# Minibinder design against a Bursaphelenchus EB domain-containing protein

The target was an EB domain-containing protein from Bursaphelenchus.

Target sequence: MQKLLLLYSAFLCRVWSVWYINQPVQTIIKENCLYECDTTIDCPNGLSCFQASQNSKGCCLNILKPNQTGCFLDEQCTRACSTSYCKKNDDTIGRCACRPGFNFLFGKCWKDCPYFASRKVQMDAVDEDETQCLLNSNDLDFELIGSNRWRRSLEYC

Starting binder sequence: NSPIQELKKFLKDFLLNVSAAYQQNQDFDKALDPAVFDEFAEKNGISPEIAEAMRELKRAIEDGDWDKVVELYKEAIRLYEESKRQ

Computed backbone of the complex, before any changes:
């Protein structure tokens, strides 16, 4: 009986956490918005105006680059890097992450890694679709690589 | 270690440290501080042309121009080797 009650309580805490995190984005923004706006000009220096919907007042929020935390809206990420999004696992505040199929390197999201880097699951990733371009010192002997091995990547940041 | 090997190690360590700073969400401007290049050049008696090539490396990393990153690495090595023949 006590083991079943502990398991049931742990299950209910997980269900509650999922329910709380899945609150409408508009509600979360309204509760956490310090400065409302109609346009970016209304915002303090360094902030931009973001609207959760066309019928709502905007909120002054920061633009965030890939791997930076503190986003509520995908648009906070996509304004810096169109191939990123606000990844909100079990939290109300997310982290700008590269979309699946894009790789994190040097603060941007890349469709292909440089030939001197390896595609790997990102450290501290919540799931396996978050990938990075990992550098190794052995791969950085550029003088040993001929010019015909150079590749141009189509970046999306 | 020879001076050329120290330059190669410095450039590799720079790239690894910049990658680690972005991975750890640290201050990107500090990780890409051009003063690191100037200190290295002064300590090792490296010419202004080599120091300028190293500064351009910061810009290529910021732009994601991988061909330029490799080109600047090779250019720094080449300029160093040329400066020692004079």
């Amino acid at each position: 009986m006590q083991k079943l009650l502990l398991l049931y309580s742990a299950f209910l805490c997980r269900v509650w956490s999922v329910w709380y995190i899945n609150q409408p984005v508009q509600t979360i923004i309204k509760e956490n918005c310090l400065y409302e706006c109609d346009t970016t000009i209304d915002c303090p220096n360094g902030l931009s105006c973001f609207q959760a919907s066309q019928n709502s007042k905007g909120c002054c929020l920061n633009i965030l680059k890939p791997n930076q935390t503190g986003c509520f809206l995908d648009e906070q990420c996509t304004r810096a890097c169109s191939t990123s999004y606000c990844k909100k696992n079990d939290d109300t505040i997310g982290r700008c992450a590269c979309r699946p199929g894009f790789n994190f390197l040097f603060g941007k999201c890349w469709k292909d890694c440089p030939y001197f880097a390896s595609r790997k699951v990102q450290m501290d990733a919540v799931d396996e679709d978050e990938t990075q371009c990992l550098l190794n010192s052995n791969d950085l002997d550029f003088e040993l690589i001929g010019s015909n091995r150079w590749r141009r990547s189509l970046e999306y940041c | 270690n020879s001076p050329i090997q120290e330059l190669k190690k410095f450039l590799k360590d720079f790239l690894l440290n910049v990658s680690a700073a972005y991975q750890q969400n640290q201050d990107f401007d500090k990780a890409l501080d051009p003063a690191v290049f100037d200190e290295f050049a002064e300590k090792n008696g490296i010419s202004p042309e080599i120091a300028e090539a190293m500064r351009e490396l910061k810009r290529a990393i910021e732009d994601g121009d991988w061909d330029k990153v490799v080109e600047l690495y090779k250019e720094a090595i080449r300029l160093y080797e040329e400066s020692k023949r004079q």

All structures and outcomes here were predicted by computation, and none was measured.

## The patch around target Phe106

The first candidate was E62D, in binder helix 3, where Glu62 shared a backbone-mediated hydrogen bond with target Lys108. The predicted outcome for binding was essentially no change, and the starting sequence remained the working design. Asp62 kept that bond, and binder Val70 gained a contact with target Tyr115. Shortening the side chain probably mattered little because both the charge and the hydrogen bond survived.

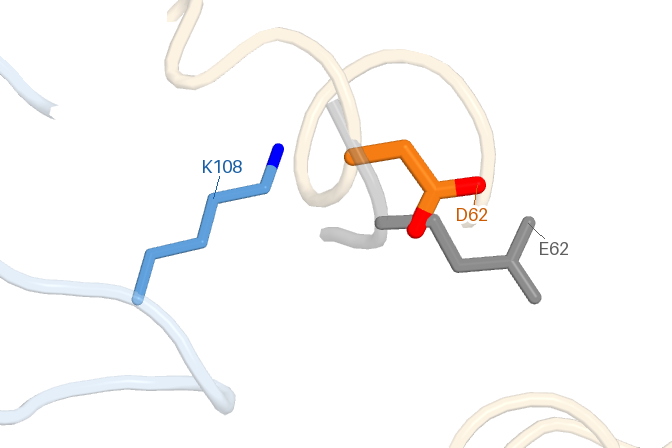
E62D beside target Lys108, with the old side chain in gray, the new one in orange and target residues in blue. These views use one predicted model apiece and draw its polar contacts as dashes; only those that persist from model to model count as bonds in the text.

S19A changed a helix 1 serine that lay against target Phe106 and Leu135. In predicted binding, the candidate was on par with the working design, and it was not adopted. Alanine touched the same residues, suggesting that the serine hydroxyl had contributed little.

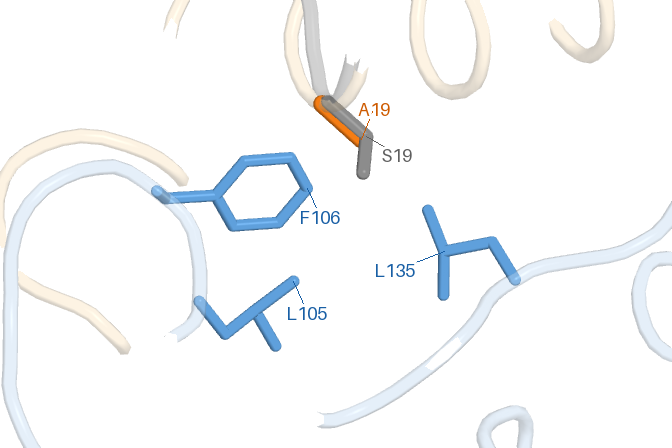
S19A with target Leu105, Phe106 and Leu135.

Y22F+D67E altered both helix 1 and helix 4. Binder Tyr22 had rested against target Phe104, Phe106 and Gly107, with a backbone-mediated hydrogen bond to target Asn67, while binder Asp67 had touched target Trp150. I judged the pair a heavy loser for predicted binding, and it was dropped. The model could not place this binder reliably, so there were no new contacts to interpret. The loss could have come from removing the hydroxyl, lengthening the acid, or both.

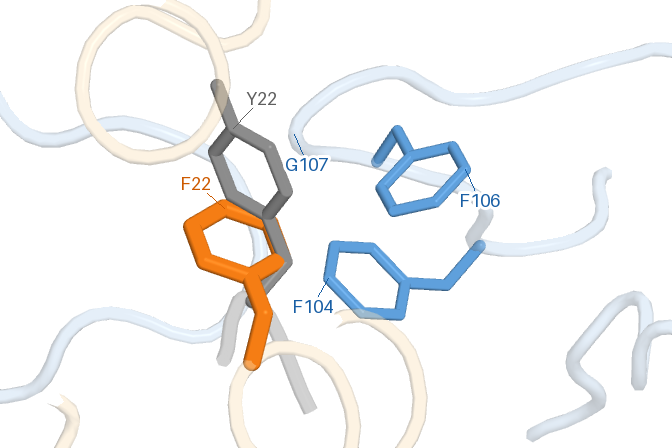
The Y22F mutation with target Phe104, Phe106 and Gly107.

S19Q+Y22F replaced the serine beside target Phe106 and Leu135, along with the tyrosine over target Phe104, Phe106 and Gly107. The computed comparison came out better, and this became the working design. Gln19 kept the serine's contacts, reached target Leu134, and hydrogen-bonded to the backbone of target Cys133 and Leu135. Phe22 stayed on Phe106 and Gly107 but lost Phe104 and the bond to Asn67.

A long amide side chain can pair with exposed strand backbone that serine or alanine cannot reach, which offered a plausible explanation, although neither mutation was tried alone. The tolerance of Phe22 here also cast suspicion on D67E in the previous candidate, without proving it responsible.

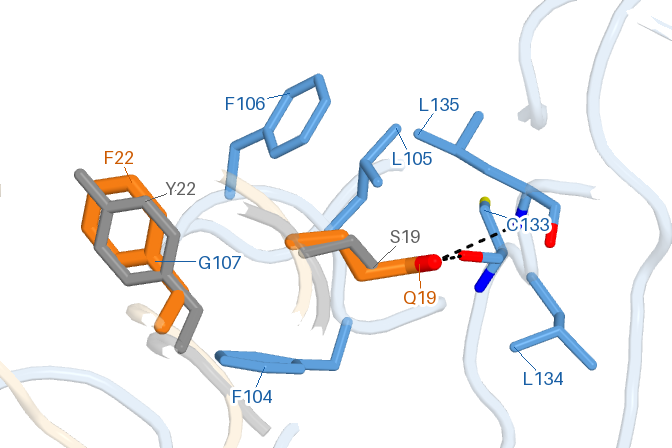
S19Q+Y22F with target Phe104, Leu105, Phe106, Gly107, Cys133, Leu134 and Leu135.

## Target Phe142, Glu143 and the neighboring aromatics

V70T put a hydroxyl on a helix 4 residue that nestled among target Tyr115, Phe116 and Phe142. The modelled interface became weaker, so valine stayed. Thr70 only grazed Phe116, and binder Glu62 lost its bond to target Lys108. Threonine is close to valine in shape, so the likely problem was a polar group among aromatic rings with no hydrogen-bond partner.

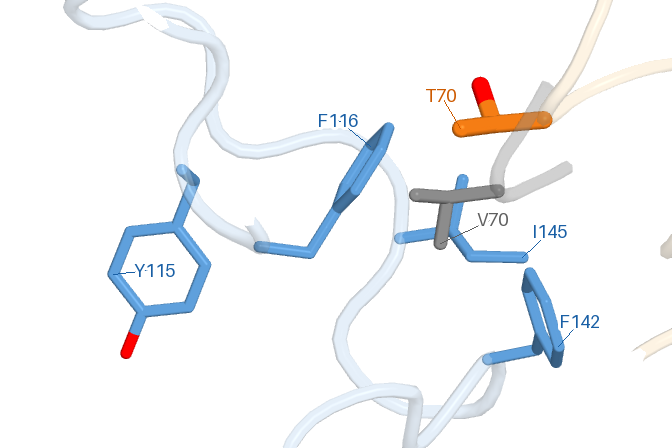
V70T with target Tyr115, Phe116, Phe142 and Ile145.

K8N replaced the helix 1 lysine that formed a salt bridge with target Glu143. The result was a steep decline in predicted binding, and the mutation was rejected. Asn8 hydrogen-bonded to target Asp141 instead. Binder Lys12 lost its salt bridge to Asp141, Val70 came away from target Phe142, and Asn25 lost a bond to the backbone of target Asn67, although Phe22 gained one with that residue. A short, neutral amide was apparently a poor substitute for a long, positive side chain beside these acids.

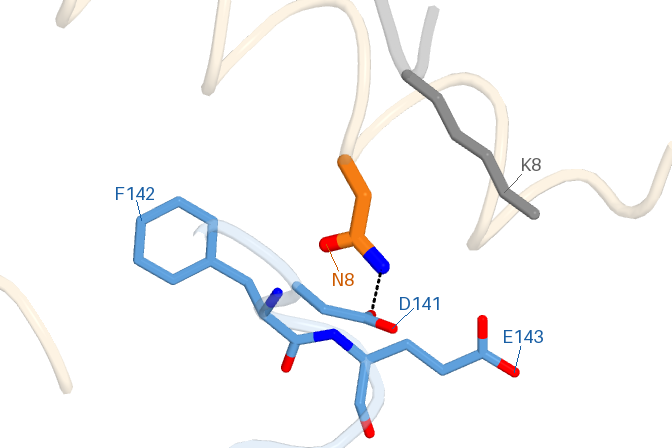
K8N with target Asp141, Phe142 and Glu143.

F22M exchanged the binder ring lying on target Phe106 and Gly107 for a flexible chain. It was predicted to bind less well than the working design, and Phe22 was kept. Met22 touched target Phe104 and Phe106, but the whole binder shifted. New contacts joined binder Gln23 to target Gln132, Asp63 to target Lys65, and the Gly64 backbone to that of target Phe106. Meanwhile, binder Gln23 and Asn25 lost their bonds to target Asn67, and Lys12 lost its bridge to target Asp141. The flat, rigid ring may have helped seat helix 1 in a way methionine could not.

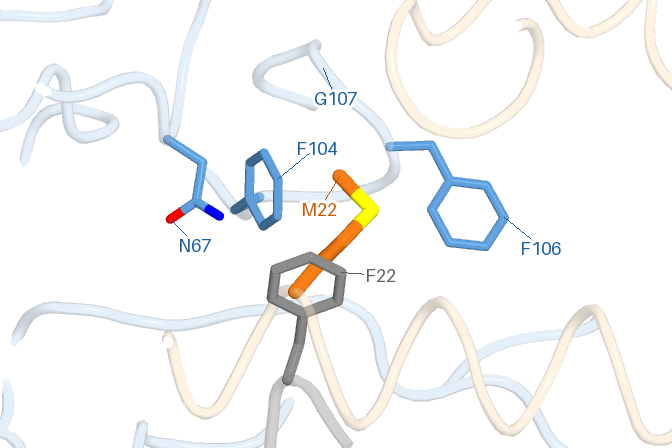
F22M with target Asn67, Phe104, Phe106 and Gly107, the old binder laid onto the new pose.

Y73F removed the hydroxyl from a helix 4 tyrosine in contact with target Phe142. I counted it a loser for predicted binding, and it went no further. Phe73 still met Phe142 and binder Val70 gained target Ile145, but binder Lys12 lost its bridge to target Asp141 and Leu15 left target Leu140. The hydroxyl may have suited the polar edge of this loop, though the residue's own contacts did not explain the decline.

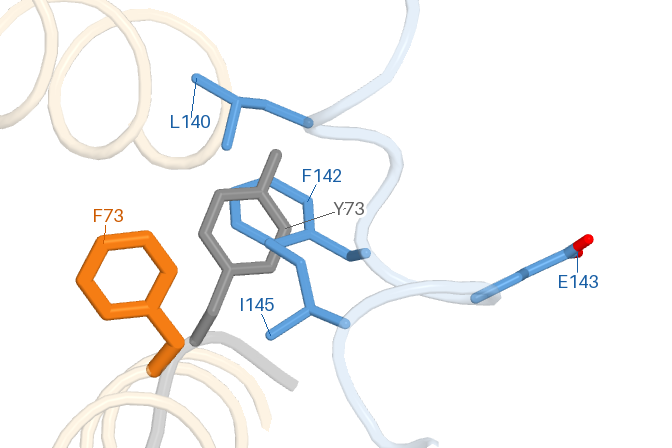
Y73F with target Leu140, Phe142, Glu143 and Ile145.

K8Y put an aromatic ring in place of the binder lysine paired with target Glu143. Against the working design, the prediction was far worse, and lysine was retained. Tyr8 found no lasting partner. The bridge from binder Lys12 to target Asp141 disappeared, as did the bonds from binder Gln23 and Asn25 to target Asn67. With both a small and a large neutral residue faring badly, positive charge looked like the property that mattered at position 8.

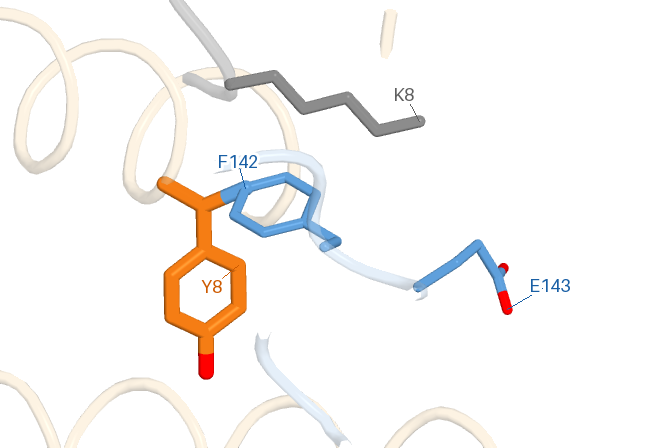
K8Y with target Phe142 and Glu143.

E81R reversed the charge of a helix 4 residue that had no consistent contact with the target. The predicted interface grew stronger, and the candidate became the working design. Arg81 formed a salt bridge with target Glu143, binder Lys8 added contact and a bridge with target Asp141, and Phe22 regained its bond to target Asn67. Replacing an acid with a long basic residue probably turned mild repulsion into attraction.

There were losses too: binder Lys12 gave up its bridge to Asp141, Leu15 its contact with target Leu140, and Glu62 its bond to target Lys108. The Lys12 bridge had also vanished in several weaker candidates, but it was evidently dispensable here, perhaps because Lys8 took over.

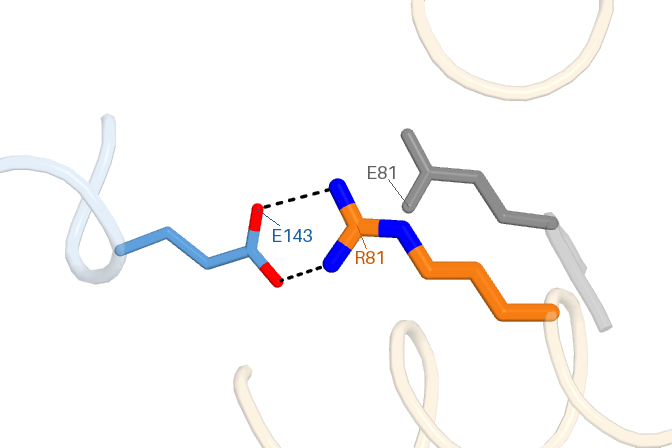
E81R with target Glu143.

## Along binder helix 4

W66L reduced the bulk of a binder residue set against target Leu105, Phe106, Trp110 and Pro114. Predicted binding improved, and Leu66 was carried into the working design. Leucine gave up Leu105, kept the other contacts and added target Trp150. Binder Asp63 gained a backbone-mediated hydrogen bond with target Tyr156, while Tyr73 lost one to the backbone of target Leu140. The smaller hydrophobic side chain may have let the helix settle more comfortably among the target's rings.

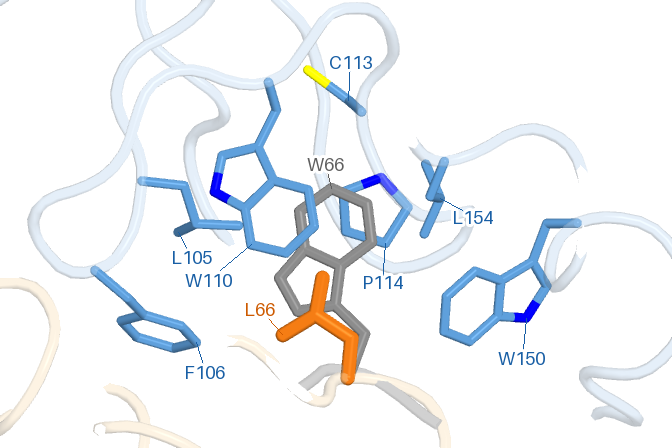
W66L with target Leu105, Phe106, Trp110, Cys113, Pro114, Trp150 and Leu154.

E71D+Y73F shortened binder Glu71, which by then had no regular target partner, and removed the hydroxyl of Tyr73, which lay against target Asp141 and Phe142. The pair was predicted to be far inferior to the working design and was discarded. Asp71 remained unengaged, and Phe73 kept only Phe142. Binder Lys8 no longer pressed against Asp141 and Asp63 lost its bond to target Tyr156, while Leu15 gained target Phe106 and Gln19 bonded to the backbone of target Cys133.

Y73F had already been unfavorable alone in an earlier design, so it probably contributed. Aspartate also favors helices less than glutamate does, and the two effects could not be separated.

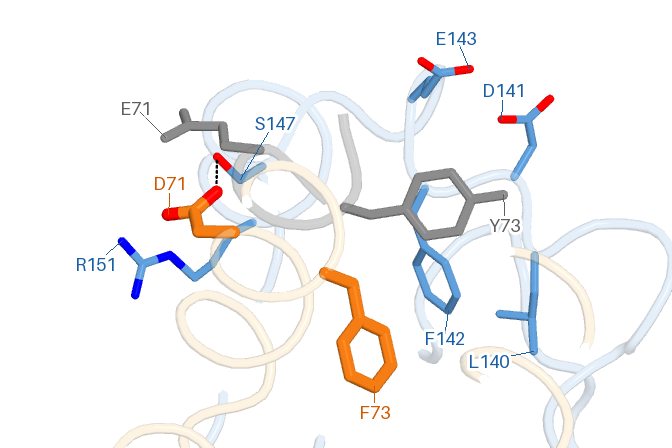
E71D+Y73F with target Leu140, Asp141, Phe142, Glu143, Ser147 and Arg151.

K74L replaced a binder lysine that leaned on target Phe142. I rated it neutral for predicted binding, and the working design kept lysine. Leu74 touched Phe142 and target Glu143, and binder Gln19 picked up the bond to the target Cys133 backbone. Unlike Lys8, this lysine made no salt bridge, so its hydrocarbon stem may have supplied a contact that leucine could match.

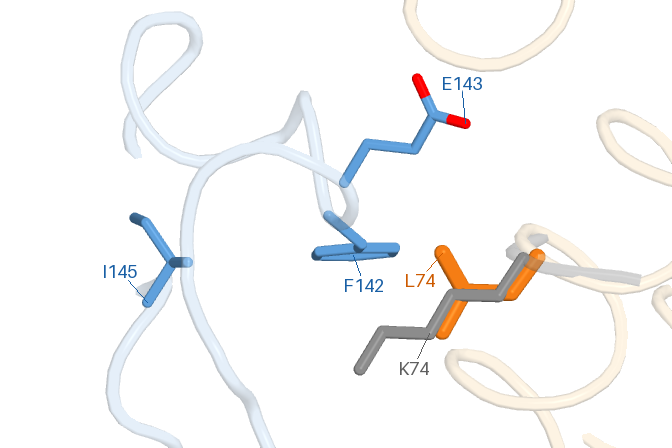
K74L with target Phe142, Glu143 and Ile145.

## Binder helices 3 and 2

A51V enlarged a helix 3 residue that did not engage the target. The computed comparison found the two designs about equivalent, and alanine stayed. Val51 did not engage it either. Binder Gln19 bonded to the target Cys133 backbone and Val70 touched target Trp150, but these distant changes brought no clear benefit.

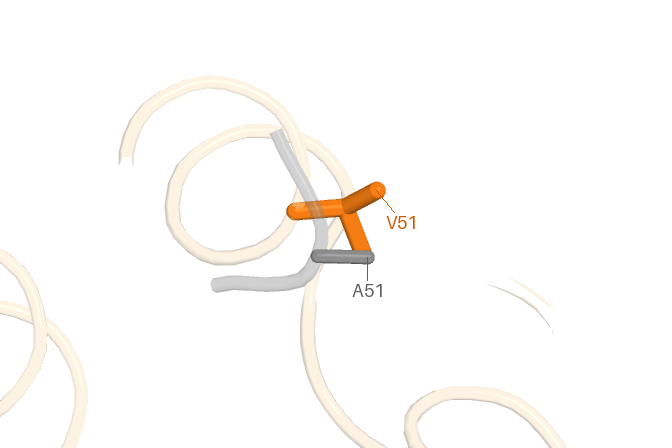
A51V, with no target residue close enough to be drawn.

V36I added a methyl group in binder helix 2, where valine had no persistent target contact. The modelled interface became neither stronger nor weaker, and the mutation was not kept. Ile36 also stayed clear of the target, so this conservative exchange presumably had little means of affecting binding.

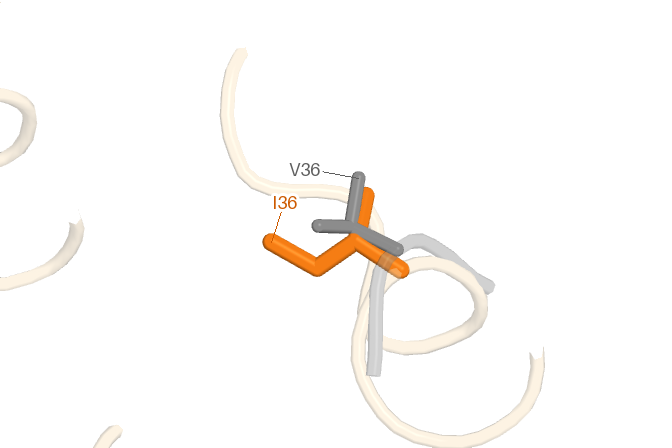
V36I, with no target residue near enough to be shown.

## The resulting design and what the target favors

The best design overall carried S19Q+Y22F+W66L+E81R. Its predicted binding was far better than that of the starting binder, and its interface was modelled with confidence.

Final binder sequence: NSPIQELKKFLKDFLLNVQAAFQQNQDFDKALDPAVFDEFAEKNGISPEIAEAMRELKRAIEDGDLDKVVELYKEAIRLYRESKRQ

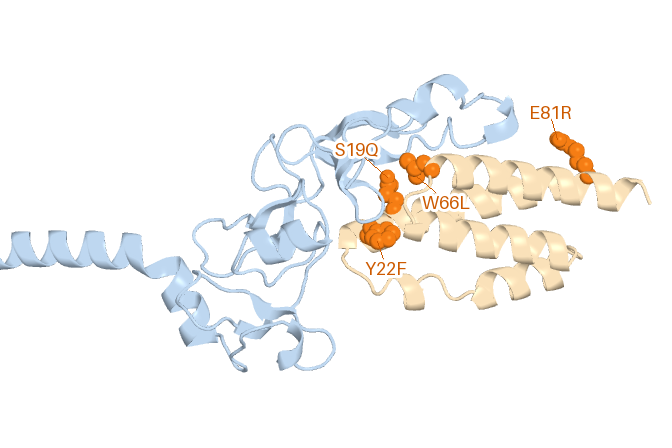
The whole final complex, with the target in pale blue, the binder in pale orange and side chains that differ from the start as orange spheres.

The predictions favored positive charge facing target Asp141 and Glu143. Binder Lys8 bridged both acids and Arg81 joined it at Glu143. Neutral replacements at position 8 were among the most costly changes, whereas position 74 accepted leucine.

Around target Phe106, they favored hydrophobic side chains of suitable shape: an aromatic ring over methionine at binder position 22, and leucine over tryptophan at 66, supported by the untested Val18 and Ile61. Gln19 offered a hydrogen bond to the target Leu135 backbone, though its benefit was seen only together with Phe22. Binder Phe22, Gln23 and Asn25 made hydrogen bonds with target Asn67.

At target Phe142, the models preferred nonpolar valine at binder position 70 and tyrosine, with its hydroxyl, at 73, so threonine and phenylalanine were the respective substitutions to avoid. D67E and E71D also warranted caution, since each appeared only in a pair that fared very poorly, and binder Asp67 ended in a salt bridge with target Arg151. Conservative changes at binder positions 36, 51 and 62 offered no predicted gain.